# Design review: an antibody Fv against a DUF7079 family protein

The target was a DUF7079 family protein from Thiomonas sp. FB-6. Its site combined a largely hydrophobic helical surface with neighbouring loops and had charged residues at its edges.

Target sequence: MGTALSDERREDVWEALSDAFIDNEVHYEFIARRIVGVPVAELKEIFFTEVAPYCGQNLLTVIPPIWAGFDRQRLVENIRAMQARGRRCLLARWRMRCSMAFCRIHFRGIWARIEAELGKKMAAPYAEHSPDG

Starting Fv: VH: DVQLQESGPSLVKPSQTLSLTCSVTGDSDLVYLVSWIRKFPGNRLEYMGYVNIFGDTDYNPSLKSRISITRDTSKNQYYLDLNSVTTEDTATYYCANNKFGYWGQGTLVTVSA VL: DIVLTQSPATLSVTPGNSVSLSCRASQSVGNALHWYQQKSHESPRLLIKATSIRESGIPSRFSGSGSGTDFTLSINSVETEDFGMYFCQQLNQSPPTFGGGTKLEIK

Binder residues are marked HC (heavy chain) or LC (light chain) and numbered sequentially along each chain, not by an antibody scheme. All structures and outcomes here were computed, and none was measured.

At the start, HC CDR-H1 and CDR-H2 covered the target's helical residues Leu59, Leu60, Phe102, His106, Phe107, Ile110 and Arg113. Both chains met the target loop running from Thr61 to Trp67 and a polar stretch from Asp23 to Glu25. Each mutant was made from the best design so far, called the incumbent, and compared with it.

1. HC Asp27 to Leu replaced a CDR-H1 residue that formed a salt bridge with target Arg113. In predicted binding, it was neither a gain nor a loss, and the incumbent stayed. The leucine found no stable partner, and contacts elsewhere with target Ile110 and Glu25 disappeared. HC Asp29 still paired with the arginine, which may have cushioned the change.

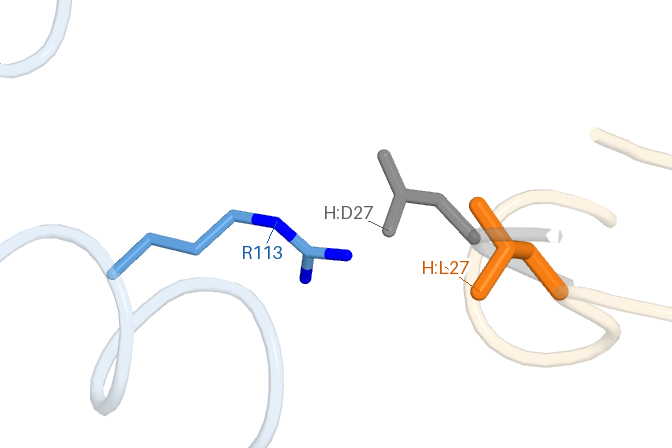
HC Asp27 to Leu beside target Arg113, with the old side chain in gray, the new one in orange and the target in blue. Dashes in these pictures mark polar contacts in a single prediction; the discussion ignores those that don't recur across predictions.

2. HC Asp29 to Leu removed the other CDR-H1 salt bridge to target Arg113. The modelled interaction kept about the strength of the incumbent, and the mutation was not retained. The leucine only grazed target Arg108, while HC Leu30 lost contact with target Ile110. One bridge to the arginine apparently sufficed in this background.

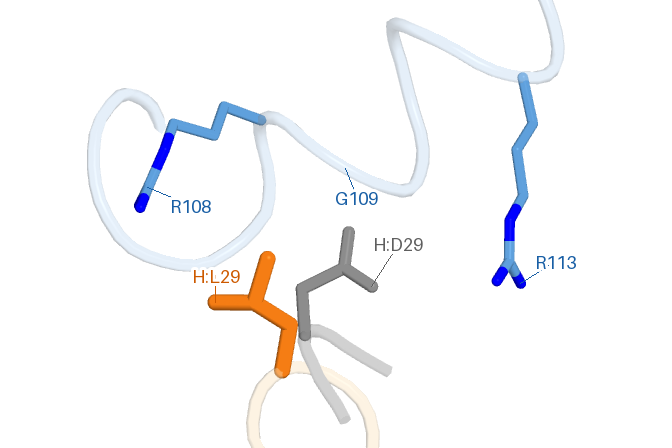
HC Asp29 to Leu, with target Arg108, Gly109 and Arg113.

3. HC Tyr32 to Phe took the hydroxyl off a CDR-H1 ring that rested against target Leu59, Phe107 and Ile110. It was predicted to raise affinity, and this mutant became the incumbent. Phenylalanine kept the same partners. The hydrophobic patch probably favored a ring without a polar group, since a hydroxyl is costly to withdraw from water.

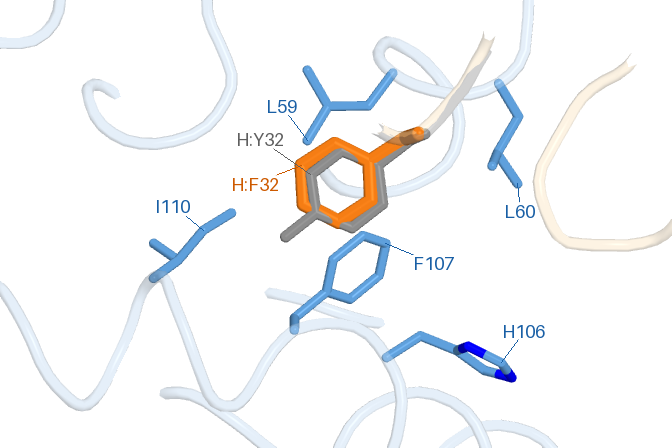
HC Tyr32 to Phe, with target Leu59, Leu60, His106, Phe107 and Ile110.

4. HC Asn52 to Phe changed a CDR-H2 residue that lay against target Leu60 and hydrogen-bonded to its backbone. In computed binding, it was a large step backward and was discarded. Phenylalanine still touched that leucine but could not make the hydrogen bond, and HC Ile53 and Phe54 both lost their contact with it. The bulky ring likely removed an anchor and displaced its neighbours.

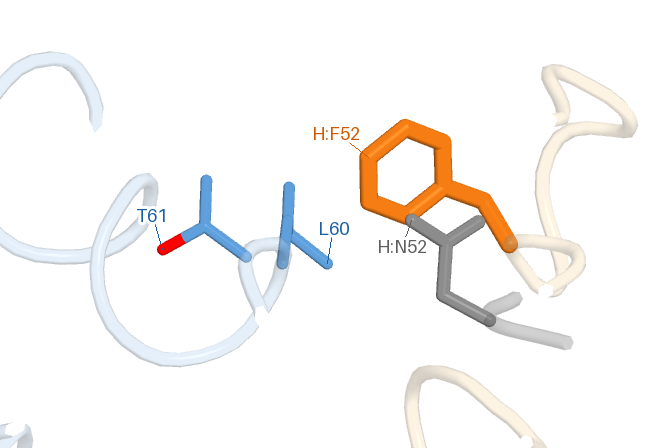
HC Asn52 to Phe, with target Leu60 and Thr61.

5. HC Phe54 to Leu and HC Lys99 to His were made together. The CDR-H2 phenylalanine had contacted target Leu60 and Phe102, and the CDR-H3 lysine had formed a salt bridge with target Asp23. The modelled interaction gained strength over the incumbent, and both mutations were carried forward. Leucine kept the same hydrophobic partners, while histidine lay against the aspartate without a salt bridge. These contacts did not explain the gain, and neither mutation could be credited alone.

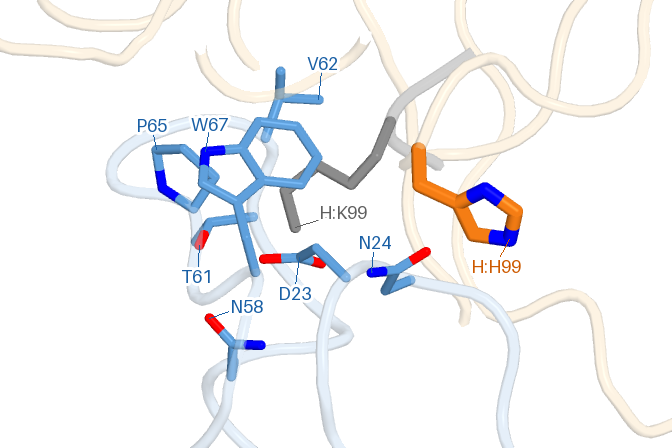
HC Lys99 to His, with target residues including Asp23, Asn24, Val62 and Trp67.

6. LC Ser94 to Ala altered a CDR-L3 residue that only brushed target Ile63. It was not expected to alter affinity, and the incumbent stood. Alanine made the same faint contact, suggesting that the hydroxyl had contributed little.

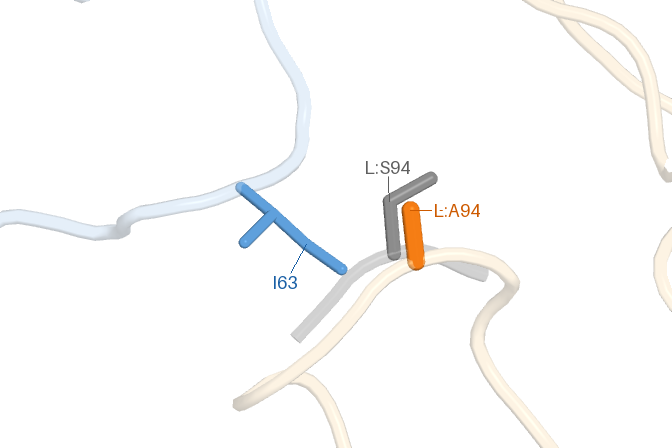
LC Ser94 to Ala, with target Ile63.

7. LC Gln93 to Leu changed the adjacent residue, also at the fringe of target Ile63. Predicted binding showed neither gain nor loss, so glutamine stayed. Leucine remained just as peripheral, probably burying too little surface for its hydrophobicity to matter.

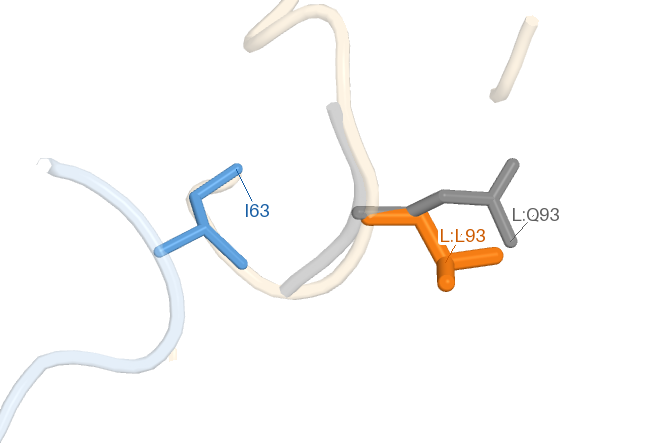
LC Gln93 to Leu, with target Ile63.

8. HC Leu30 to Asp put a charge where CDR-H1 had leaned on target Ile110 and Arg113. The computed interaction lost strength against the incumbent, which was kept. The aspartate formed a salt bridge with the arginine, but HC Asp27 lost its own. The mutant seemed to have merely exchanged bridges while giving up hydrophobic packing.

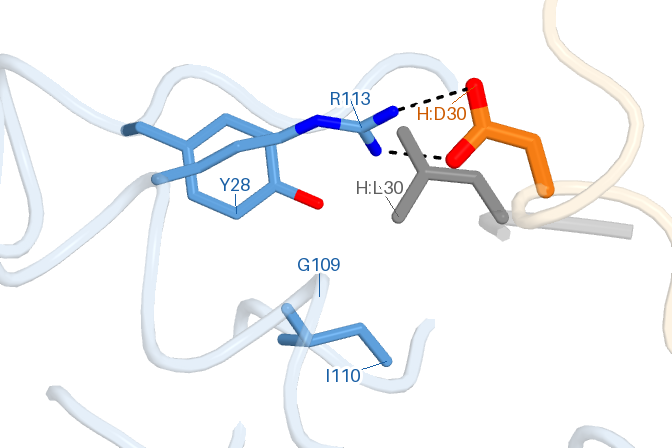
HC Leu30 to Asp, with target Tyr28, Gly109, Ile110 and Arg113.

9. HC Phe32 to Leu was paired with LC Leu91 to Phe. The HC ring had touched target Leu59, Phe107 and Ile110, and the CDR-L3 leucine had touched target Ile63, Pro65 and Trp67. The pair was predicted to lower affinity sharply and was dropped. HC Leu32 no longer reached target Ile110, and LC Phe91 lacked the contact with target Ile63. Both positions stayed hydrophobic, so shape was the likely problem, though their shares of the loss could not be separated.

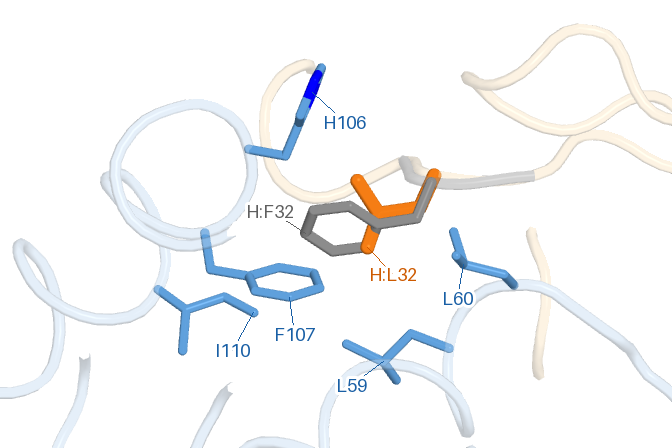
HC Phe32 to Leu, with target Leu59, Leu60, His106, Phe107 and Ile110.

10. LC Ser56 to Gln lengthened a CDR-L2 residue that scarcely reached target Glu25 in the incumbent. Modelled binding was about level, and the mutation was not adopted. Glutamine made fuller contact with the glutamate, but contact between flexible polar side chains may have offered little over hydration.

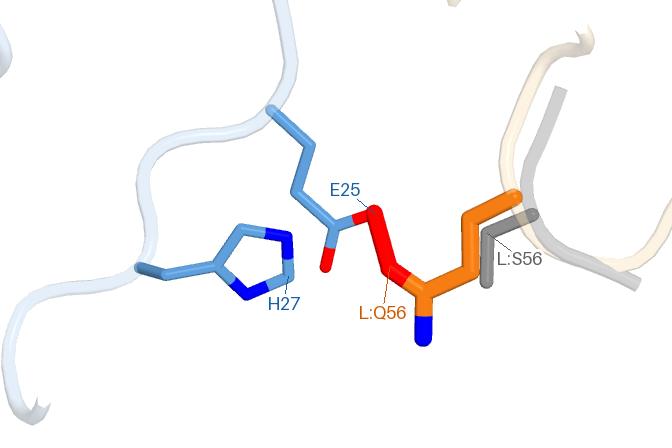
LC Ser56 to Gln, with target Glu25 and His27.

11. HC Leu33 to Met came with LC Leu91 to Val. The CDR-H1 leucine had lain along target Leu60, Thr61 and Val62, and the LC leucine against target Ile63, Pro65 and Trp67. The predicted interaction was weaker than the incumbent's, and neither mutation was kept. Methionine preserved its position's contacts, whereas valine retained only the tryptophan. Nearby, LC Pro96 shifted from target Ile63 to Val62, and HC Asn52 lost its packing against target Leu60. New contacts from HC Tyr47 and LC Lys49 did not compensate. Valine's shorter reach was a plausible cause, but it was not tested alone.

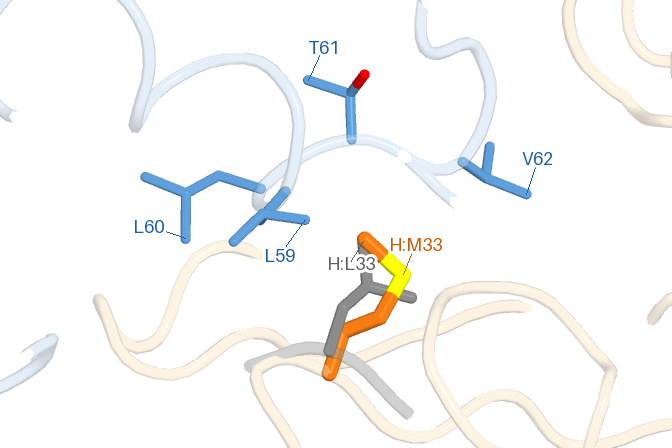
HC Leu33 to Met, with target Leu59, Leu60, Thr61 and Val62.

12. HC Asp29 to Leu was repeated on the current incumbent, again removing a salt bridge to target Arg113. This time it was expected to lower affinity, and aspartate stayed. The leucine settled against target Arg108 and Gly109, while HC Leu30 lost contact with target Arg113. That contact had survived in mutant 2, so the cost may have depended on how the surrounding loop adjusted.

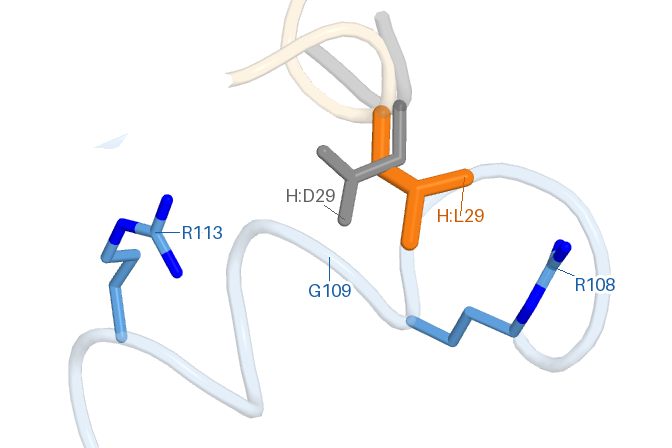
HC Asp29 to Leu, with target Arg108, Gly109 and Arg113.

13. HC Leu54 to Phe, a reversion, was combined with LC Leu91 to Gly. The HC leucine had contacted target Leu60 and Phe102, and the LC leucine target Ile63, Pro65 and Trp67. In predicted binding, this was a step backward, and the incumbent remained. Phenylalanine met only target Phe102, and glycine just skimmed the target loop from Val62 to Pro65. Lost packing at either position could have been responsible.

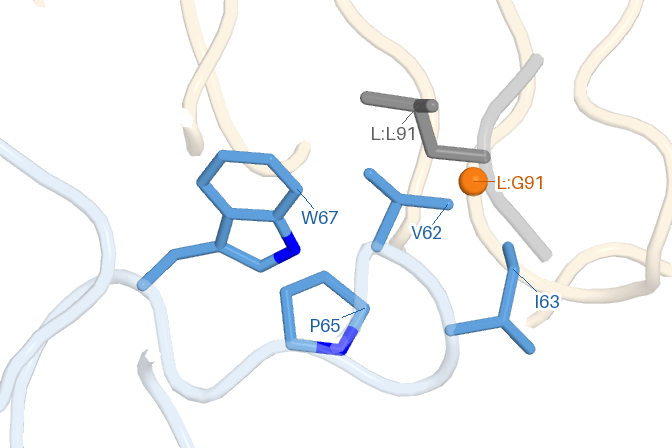
LC Leu91 to Gly, with target Val62, Ile63, Pro65 and Trp67.

14. LC His34 to Ile replaced a CDR-L1 residue that sat against target Trp67. The computed interaction grew stronger, and this mutant became the incumbent. Isoleucine had the same partner, so the contacts alone gave no explanation. A nonpolar, branched side chain probably suited the indole ring better than the polar imidazole had.

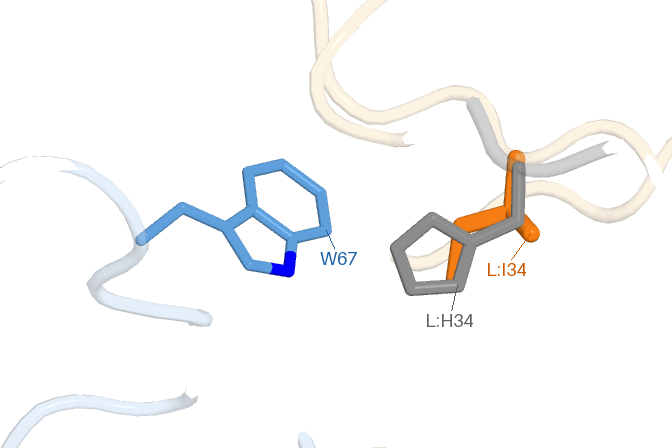
LC His34 to Ile, with target Trp67.

15. LC Leu91 to Gly, now alone, removed a side chain that contacted target Pro65 and Trp67 in the new incumbent. It was predicted to reduce affinity and was set aside. Glycine made only glancing contact with target Ile63, Pro64 and Pro65. New contacts of HC Tyr50 with target Thr61 and LC Ile53 with target Ala68 did not make up the difference. This suggested that the leucine's bulk mattered in its own right.

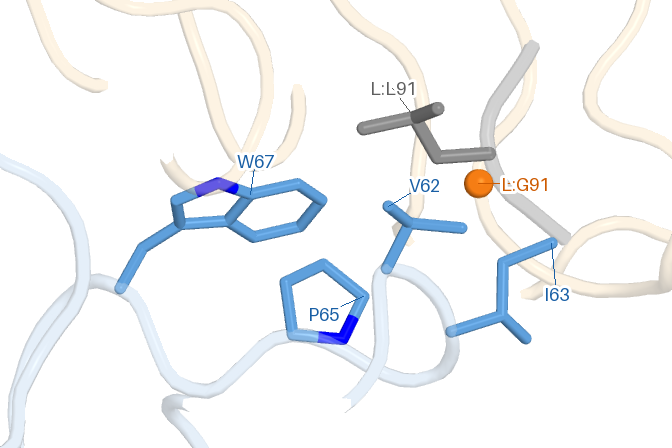
LC Leu91 to Gly, with target Val62, Ile63, Pro65 and Trp67.

16. LC Leu91 to Lys put a long, charged side chain where leucine had met target Pro65 and Trp67. Modelled binding fell short of the incumbent's, and leucine was retained. Lysine touched target Val62 and Pro65 but not the tryptophan. Its charge and slender shape were probably a poor match for this nonpolar loop.

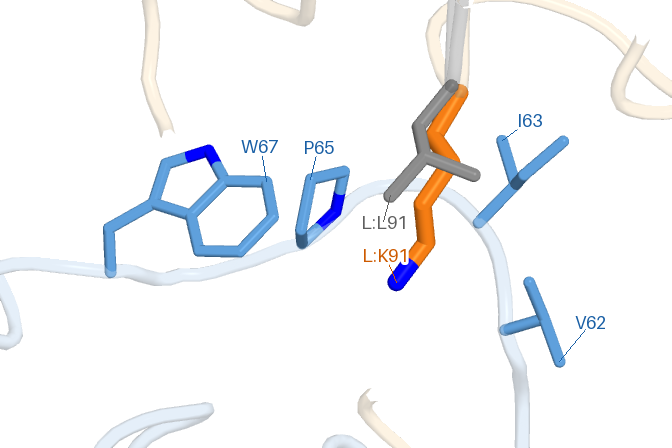
LC Leu91 to Lys, with target Val62, Ile63, Pro65 and Trp67.

The best design overall was mutant 14, carrying HC Tyr32 to Phe, HC Phe54 to Leu, HC Lys99 to His and LC His34 to Ile. Its predicted binding was far better than that of the starting Fv, and its interface was modelled with confidence.

Final Fv: VH: DVQLQESGPSLVKPSQTLSLTCSVTGDSDLVFLVSWIRKFPGNRLEYMGYVNILGDTDYNPSLKSRISITRDTSKNQYYLDLNSVTTEDTATYYCANNHFGYWGQGTLVTVSA VL: DIVLTQSPATLSVTPGNSVSLSCRASQSVGNALIWYQQKSHESPRLLIKATSIRESGIPSRFSGSGSGTDFTLSINSVETEDFGMYFCQQLNQSPPTFGGGTKLEIK

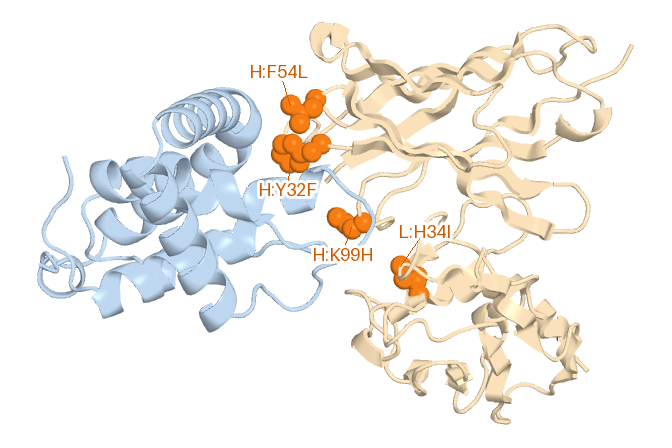
The final complex, with the target in pale blue, the binder in pale orange and the side chains that differ from the start as orange spheres.

The predictions favored well-fitted hydrophobic side chains on two target surfaces. On the helical patch, that meant phenylalanine at HC 32 against target Leu59, Phe107 and Ile110, supported by leucine at HC 30. At target Pro65 and Trp67, it meant leucine at LC 91, with isoleucine at LC 34 also meeting the tryptophan. Every mutant that replaced LC Leu91 fared worse, although only glycine and lysine were tested alone. HC Leu54 and His99 were favored as a pair.

Among polar contacts, the predictions favored keeping the small HC Asn52, hydrogen-bonded to the backbone of target Leu60, and an acidic residue at HC 29 facing target Arg113. HC 27 and LC 56, 93 and 94 tolerated the substitutions tried but gained nothing. The changes to avoid were a bulky ring at HC 52, a charge in place of HC Leu30 or LC Leu91, and removal of the LC 91 side chain.